# Fitting a nanobody to a LysR family regulator

A protein surface that mixes greasy side chains with both kinds of charge poses a chemical problem: a binder must cover the nonpolar atoms without leaving buried polar groups unpaired. The target here, a LysR family transcriptional regulator from Eubacteriales, offers such a surface across its helices and loops. Nothing has been measured at the bench, and all structures and outcomes come from calculation.

Target sequence: MVKPMMTVDDVAEVLAYSKSHSYKIIERLNKELESKGYLTRPGMISRKYFYERTGLEMPPEEKGGTANEG

Starting nanobody: QVQLVESGGGLVQPGGSLRLSCAASGSISGVILMGWYRQAPGKQRELVAHIFIRGFEFYADSVKGRFTISRDNAKNTVYLQMNSLKPEDTAVYYCNEHRRSSSSSSASRPKFYESWGQGTQVTVSS

This is the structural model for those sequences.
């Protein structure tokens, strides 16, 4: 099941970063969301926002887990 | 094949500044991120800074507040402004770039084509 939030481990895996760098990326993205009036959680980032902001393409399995596939 | 050409390295005294440039061949189409790594003798290559196509900047803690990454999309060029340089910043600095695969159908992860420059030496010494 695809979760709406990414953890530090999820980000580290996608970016091939250390956990420390991944936590800092999440912190930075959450500060952007907070400036737009959203509530955030330390160590977790919206999956949608992460892919939107980084410009990375969300993997098909992450989309397909929530999509109606024939 | 994308080619990355670094420039701007050199010898500088502690507290000094340098500006590195990295020009990438080809169009900006498909570029995800560009940035800089560095490697000091006897150490592993470490991330210095990345800038993503949408403008998100990420810095290693050791350079935050002293280094600024920026990009000129029209020239497909990334810059690293290095201020308040310390002897610990001495390293070969490598430009790198990730480009998106055009595949849309089956990859469980984003596919990138990674390119690296040949490196430019930065030496901070009195």
């Amino acid at each position: 099941m695809v979760k709406p939030m990414m953890t530090v481990d999820d980000v580290a895996e996608v970016l091939a970063y250390s956990k420390s760098h991944s936590y800092k990326i999440i912190e930075r993205l959450n500060k952007e969301l907070e400036s737009k009036g959203y509530l955030t959680r330390p160590g977790m980032i919206s999956r949608k926002y992460f892919y939107e902001r980084t410009g990375l393409e969300m993997p098909p399995e992450e989309k397909g887990g929530t999509a109606n596939e024939g | 094949q994308v080619q990355l050409v670094e420039s701007g390295g050199g010898l500088v005294q502690p507290g000094g500044s340098l500006r590195l440039s990295c020009a990438a061949s080809g169009s900006i189409s498909g570029v995800i991120l560009m940035g800089w790594y560095r490697q000091a003798p006897g150490k592993q290559r470490e991330l210095v800074a990345h800038i993503f196509i949408r403008g998100f900047e990420f810095y290693a803690d050791s350079v935050k507040g002293r280094f600024t990454i920026s990009r000129d999309n029209a020239k497909n060029t990334v810059y690293l402004q290095m201020n308040s340089l310390k002897p610990e910043d001495t390293a070969v600095y490598y430009c790198n770039e990730h480009r998106r695969s055009s595949s849309s159908s089956s990859a469980s992860r984003p596919k990138f084509y990674e390119s690296w420059g040949q490196g430019t030496q930065v030496t901070v010494s009195s």

Numbering runs sequentially along each chain, with no antibody scheme. Each mutant is made from and compared with the reference, the best design so far. Substitutions are always in the binder, whose variable loops are called CDRs.

## Glu57→Thr

Does removing a negative charge from CDR2 help? The starting design has no reliable placement on the target, so its residues have no assignable contacts. The mutant is predicted to bind about the same, and it too lacks a settled position.

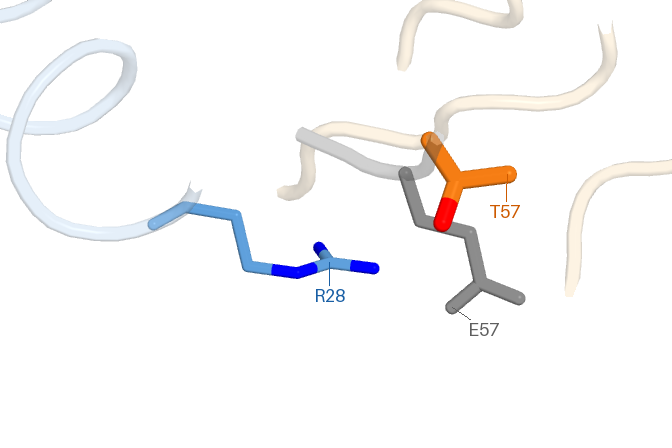
Glu57→Thr near target Arg28, with the old side chain gray, the new one orange and the target blue. These views use one predicted model apiece and draw its polar contacts as dashes; only those that persist from model to model count as bonds in the text.

## Arg109→Val

What if a long, positive CDR3 side chain becomes short and nonpolar? The calculation shows no preference, and the docking stays uncertain.

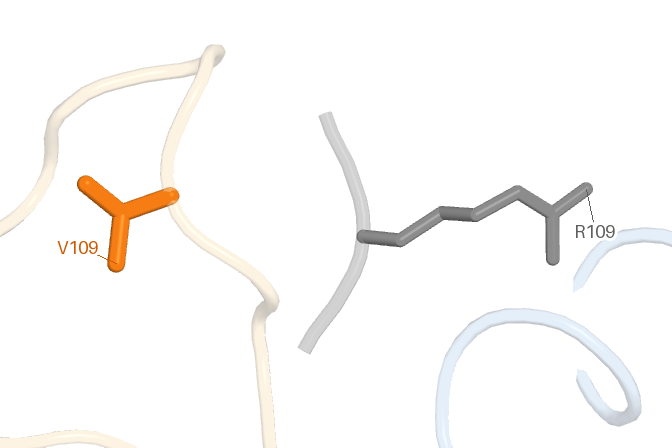
Arg109→Val, with the old binder laid onto the new pose and no target residue near enough to draw.

## Arg100→Tyr/Ser104→Thr/Ala107→Thr

Can an aromatic ring and two threonines give CDR3 a foothold? Predicted binding is essentially unchanged, and no dependable interface emerges.

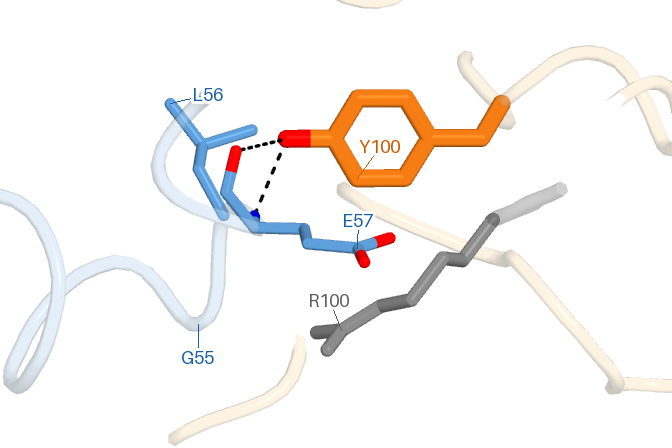
Arg100→Tyr beside target Gly55, Leu56 and Glu57.

## Ser108→Gly

Does a more flexible CDR3 backbone matter? By the model, this mutant is about as likely to bind as the reference, and its placement is still unresolved.

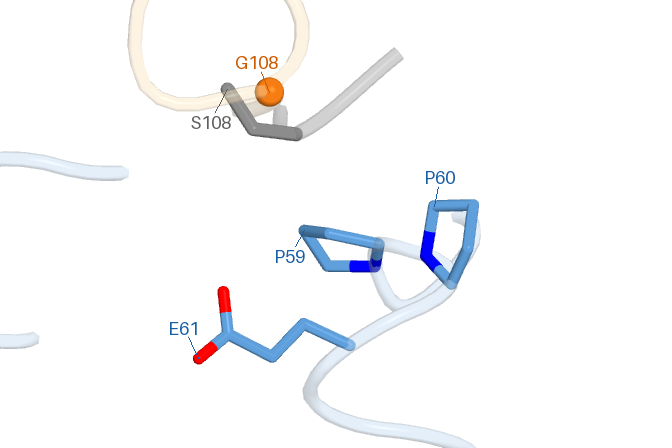
Ser108→Gly near target Pro59, Pro60 and Glu61.

## Ile53→Ser

How does CDR2 respond when a greasy side chain gives way to a small hydroxyl? The substitution is neither favored nor disfavored by the calculation, and there are no trustworthy contacts to interpret.

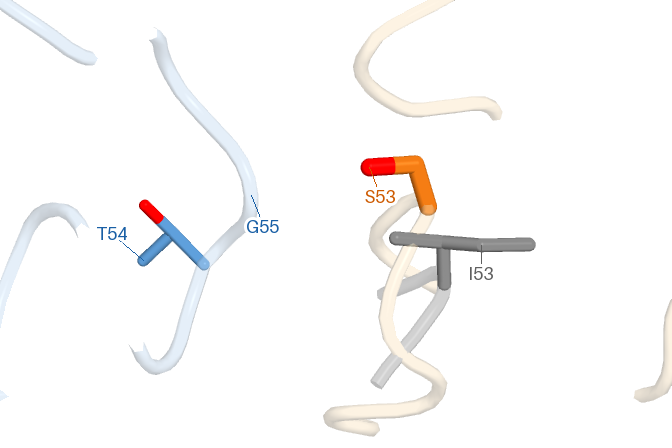
Ile53→Ser beside target Thr54 and Gly55.

## Glu57→Thr/Phe58→Leu/Ser103→Gly

What comes of trimming two side chains in CDR2 and one in CDR3? The mutant is predicted to bind much as before, again without a clear orientation.

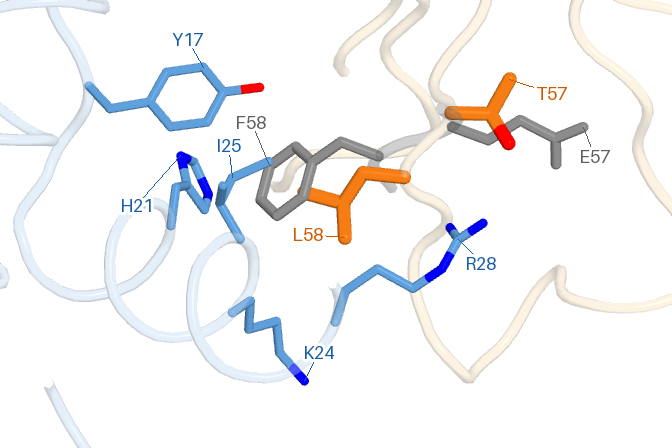
Phe58→Leu and Glu57→Thr with target Tyr17, His21, Lys24, Ile25 and Arg28.

## Gly55→Asp/Phe58→Ile/Ser105→Trp

Do an acid and a branched side chain in CDR2, plus a large ring in CDR3, change the picture? Together they leave predicted binding about level and the complex ill defined.

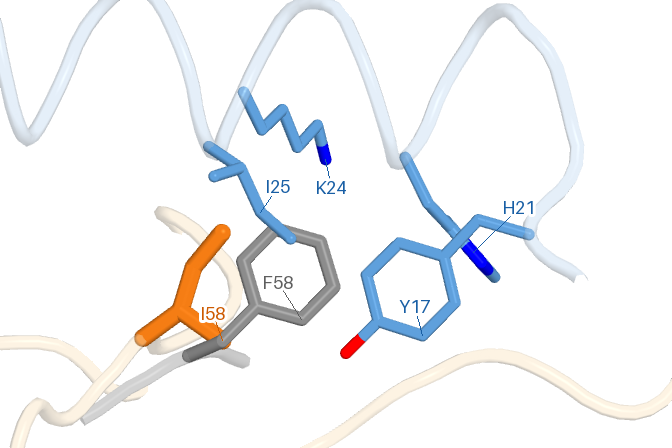
Phe58→Ile with target Tyr17, His21, Lys24 and Ile25.

## Ala107→Ser

Is an extra hydroxyl in CDR3 useful? The calculation is indifferent and finds no convincing placement. The starting design remains the reference.

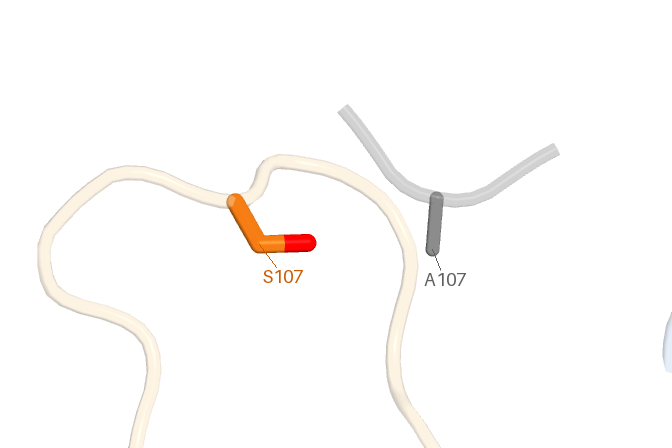
Ala107→Ser, with the old binder laid onto the new pose and no target residue within drawing range.

## Arg54→Gly/Phe58→His

What happens when CDR2 sheds an arginine and trades a nonpolar ring for a polar one? The mutant is predicted to bind better and becomes the reference, carrying both substitutions forward.

An interface can now be read. Binder Gly54 forms a main-chain hydrogen bond with the backbone of target Thr54. Binder His58 rests against target Tyr17, Lys24 and Ile25 and hydrogen-bonds to His21. Histidine plausibly suits this partly polar patch because it offers a bond that phenylalanine, leucine and isoleucine cannot, although neither substitution is tested alone.

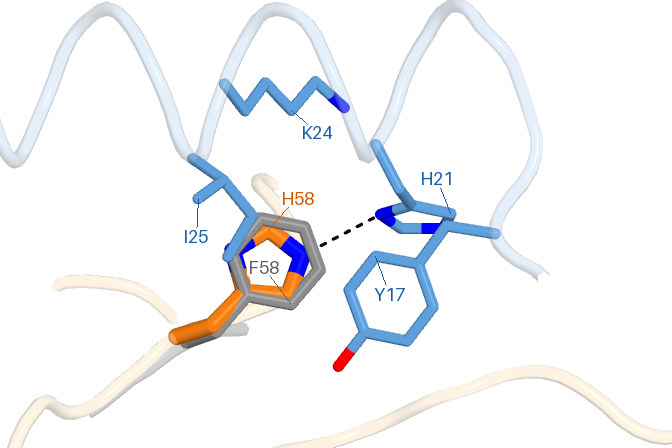
Phe58→His among target Tyr17, His21, Lys24 and Ile25.

## Gly55→Asp/Phe56→Pro

In CDR2, Gly55 grazes target Arg53, while Phe56 lies against target Ile25, Arg28, Leu29 and Arg53. How do aspartate and proline fare here? The pair is predicted to diminish binding greatly and is dropped.

The binder loses its defined position. Proline restricts the backbone and probably covers the helical patch poorly, while aspartate may disturb a turn that glycine allows. Either could be responsible.

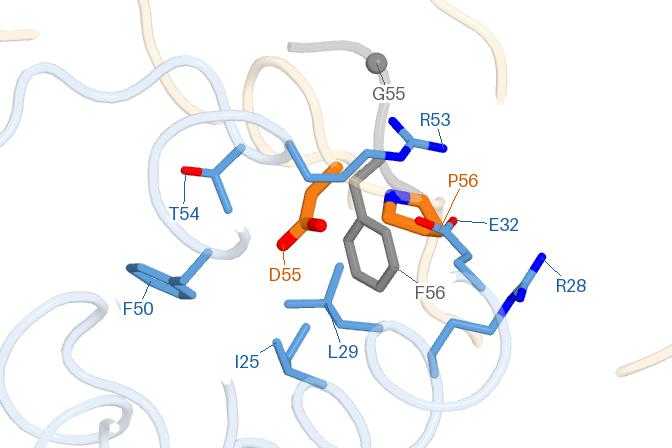
Phe56→Pro and Gly55→Asp, laid onto the earlier pose, near target Ile25, Arg28, Leu29 and Arg53.

## Ile53→Val/Gly54→Lys/Arg109→Thr

Binder Ile53 and Gly54 both pair with the backbone of target Thr54, Ile53 also touches target Gly55, and Arg109 brushes target Glu13. Does replacing all three matter? The mutant is predicted to bind about equally well, so the reference stands.

Val53 and Lys54 both lean on target Gly55 without those backbone bonds, and Thr109 has no lasting partner. Position 54 apparently accepts a long, positive side chain, which suggests glycine is not essential there.

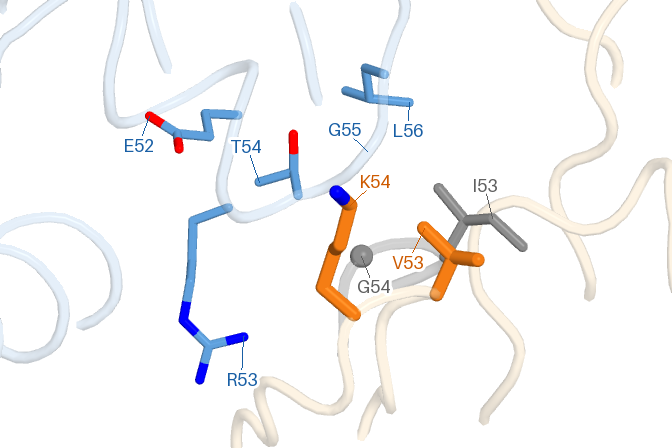
Gly54→Lys and Ile53→Val along target Glu52 through Leu56.

## Ile53→Val/Ser108→Tyr

What if the same shortening of Ile53, beside target Thr54 and Gly55, accompanies a ring at Ser108, which skims target Glu13? The calculation favors neither design, and the reference is kept.

Val53 still touches target Gly55, Tyr108 just reaches target Glu61 and Glu62, and binder Arg109 gains a salt bridge to Glu13. That gain may be offset by the backbone bond lost at position 53.

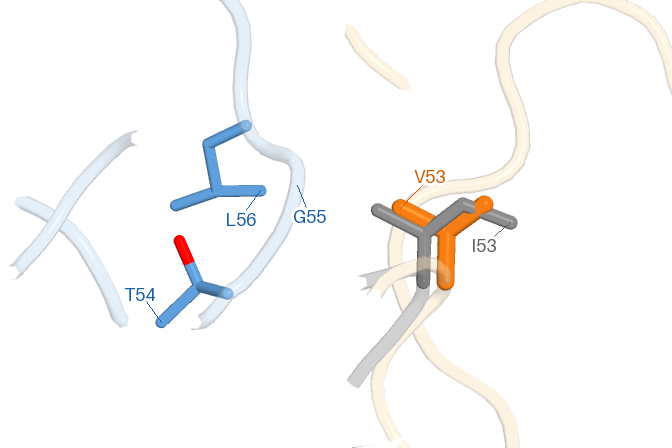
Ile53→Val beside target Thr54, Gly55 and Leu56.

## Ser108→Tyr

Does tyrosine alone improve on this serine's glancing contact with target Glu13? Predicted binding hardly moves, and the substitution is not kept. Tyr108 lies against target Glu61, but a charged loop residue probably offers a ring little nonpolar surface.

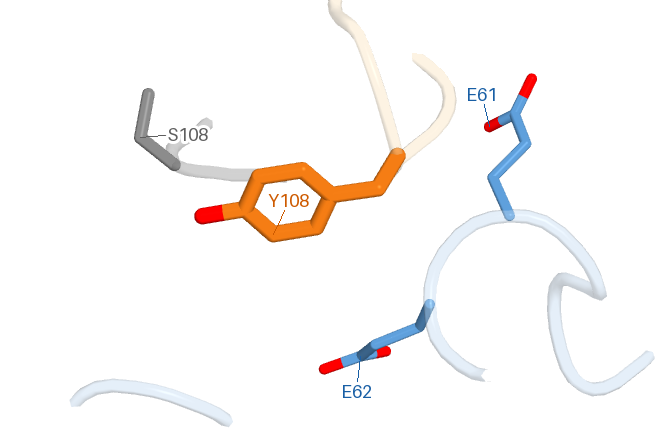
Ser108→Tyr near target Glu61 and Glu62, with the old binder laid onto the new pose.

## Arg109→Asn

Binder Arg109 only brushes target Glu13, so does its charge count? By the model, the mutant is about as likely to bind, and the reference holds. Asn109 makes the same faint contact, suggesting that the charge contributes little here.

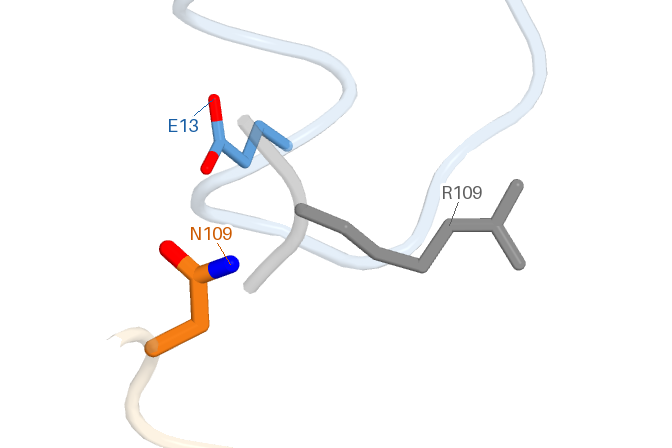
Arg109→Asn near target Glu13, with the old binder laid onto the new pose.

## Phe56→Leu

The ring of binder Phe56 covers target Ile25, Arg28, Leu29 and Arg53. What does a smaller, aliphatic side chain do there? It is predicted to boost binding, and Leu56 joins the reference.

Leucine keeps contact with Ile25, Leu29 and Arg53 and adds a hydrogen bond between its backbone and that of Arg53, although binder Leu33 loses touch with target Tyr17. The likely explanation is that leucine preserves the greasy contact while letting the two main chains approach.

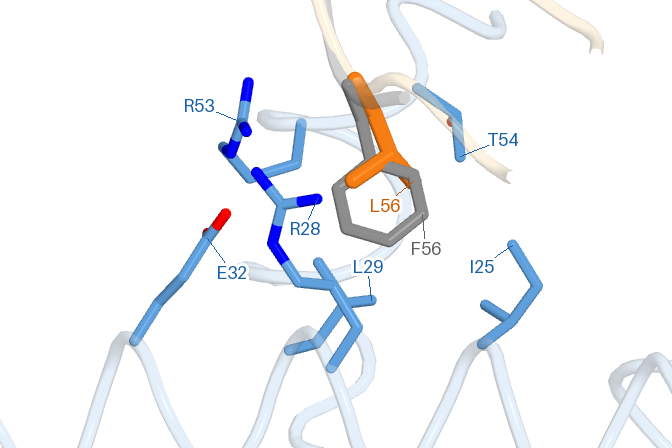
Phe56→Leu among target Ile25, Arg28, Leu29, Glu32, Arg53 and Thr54.

## Ile53→Ser

With binder Ile53 now resting on target Gly55, how does serine compare? The mutant is predicted to bind about the same, so isoleucine stays.

Ser53 bonds to the backbone of target Thr54 through both its main chain and its hydroxyl. Binder Gly54 gains a bond to target Arg53 and His58 settles against target His21, while Phe52 leaves target Ile25. The new hydrogen bonds may merely repay the cost of displacing water and losing nonpolar contact.

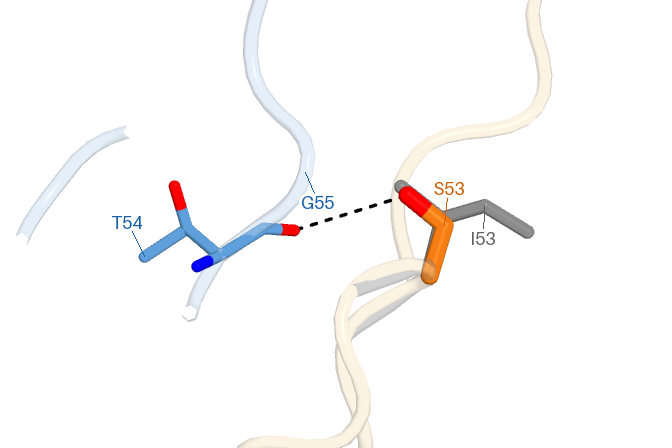
Ile53→Ser next to target Thr54 and Gly55.

## Ala107→Tyr/Arg109→Val/Pro110→Ala

In the reference's CDR3, Ala107 and Pro110 have no stable partners, while Arg109 touches target Val14 and forms a salt bridge with Glu13. What follows from changing all three? The mutant is predicted to bind far better and becomes the reference.

Tyr107 spreads across target Glu57, Met58, Pro59 and Pro60. Val109 pairs backbones with target Val14 and nestles against Leu15, and Ala110 grazes target Ala16. Elsewhere, binder Leu47, His58 and Arg100 gain packing against target Tyr17, His21 and Glu57 respectively, while Phe52 leaves target Ile25.

Aromatic rings suit proline-rich surfaces, and removing the binder's proline may free its backbone to pair. The credit cannot be divided, since Arg109→Val is tested alone only in the starting design, where it makes no evident difference.

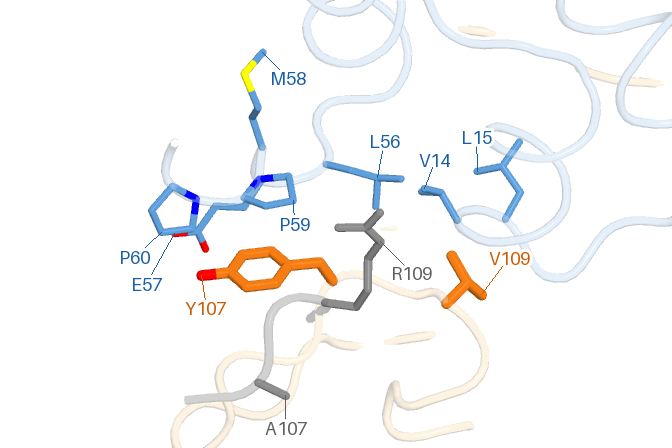
Arg109→Val and Ala107→Tyr with target Val14, Leu15 and Leu56 through Pro60, the old binder laid onto the new pose.

## Gly54→Leu/Glu57→Tyr/Tyr107→Lys

The backbones of binder Gly54 and Glu57 bond to target Thr54 and Arg28 respectively, and Tyr107 covers the target loop from Glu57 to Pro60. What do a bulkier CDR2 and a lysine in CDR3 bring? The combination is strongly disfavored by the calculation and is discarded.

Lys107 touches only target Pro59. Leu54 meets target Gly55 without the Thr54 bond, and Tyr57 lies against and bonds to Arg28. Binder Leu56 loses its backbone bond to target Arg53, and nearby packing rearranges. Reduced loop coverage and a shifted CDR2 are both plausible causes.

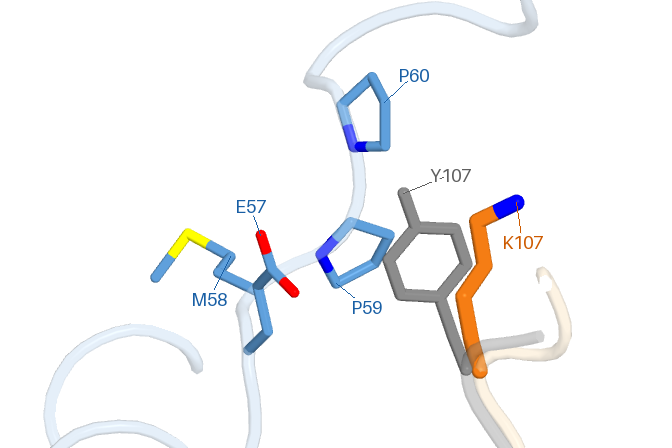
Tyr107→Lys beside target Glu57, Met58, Pro59 and Pro60.

## Ile53→Ser/His58→Leu

Binder Ile53 touches target Gly55, and His58 sits among target Tyr17, His21 and Ile25, hydrogen-bonded to His21. What if the first turns polar and the second nonpolar? By the model, the mutant is less likely to bind, and it is set aside.

Ser53 bonds to the backbone of target Thr54. Leu58 contacts target Tyr17, Lys24 and Ile25 but loses His21, and binder Leu47, Asp61 and Arg100 lose packing too. Because Ile53→Ser alone is neutral in an earlier reference, the missing histidine is the likelier cause.

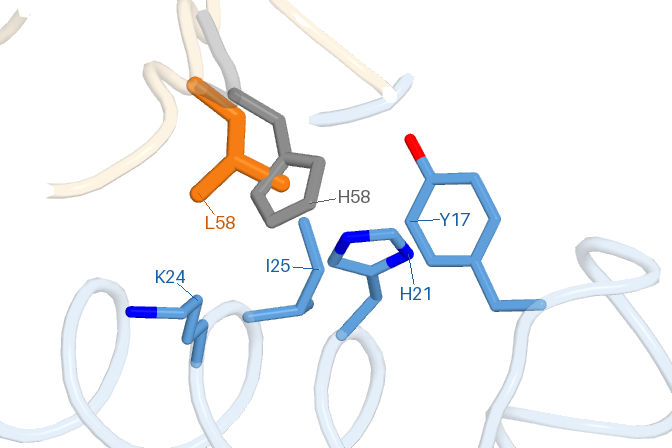
His58→Leu among target Tyr17, His21, Lys24 and Ile25.

## Arg54→Gly/Phe56→Leu/Phe58→His/Ala107→Tyr/Arg109→Val/Pro110→Ala

These six substitutions make up the best design overall, which is predicted to bind far better than the start, through a confidently modelled interface.

Final nanobody: QVQLVESGGGLVQPGGSLRLSCAASGSISGVILMGWYRQAPGKQRELVAHIFIGGLEHYADSVKGRFTISRDNAKNTVYLQMNSLKPEDTAVYYCNEHRRSSSSSSYSVAKFYESWGQGTQVTVSS

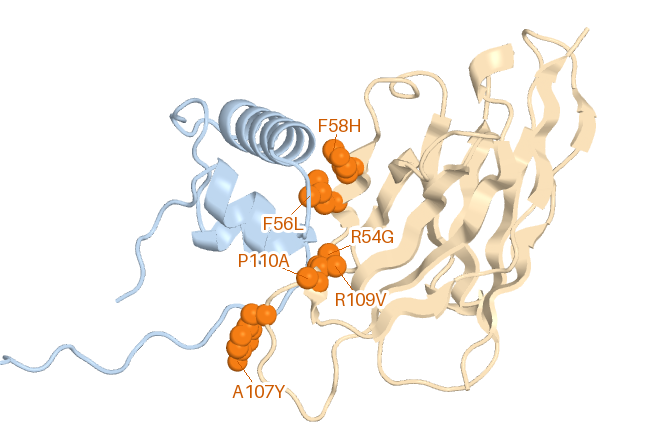
The final complex, with the target pale blue, the binder pale orange and the substituted side chains as orange spheres.

## What this target wants

In CDR2, the predictions favor a compact nonpolar leucine at 56 against target Ile25 and Leu29, a histidine at 58 that both packs and bonds to target His21, and a backbone able to pair with target Arg53 and Thr54. In support, binder Leu47 and His50 meet target Tyr17, and Phe52 meets target Leu15 and Thr54.

In CDR3, they favor, as a set, an aromatic ring at 107 over the target's Glu57 to Pro60 loop, a small nonpolar residue at 109 beside target Leu15, and alanine at 110. Salt bridges join binder Asp61 to target Lys24 and binder Arg100 to target Glu57.

The changes tried at binder positions 53 and 108 offer little. The calculation disfavors the combinations that put proline at 56, leucine at 58 or lysine at 107, so the safer course is to preserve the backbone pairing, the polar ring and the broad aromatic contact that those positions supply.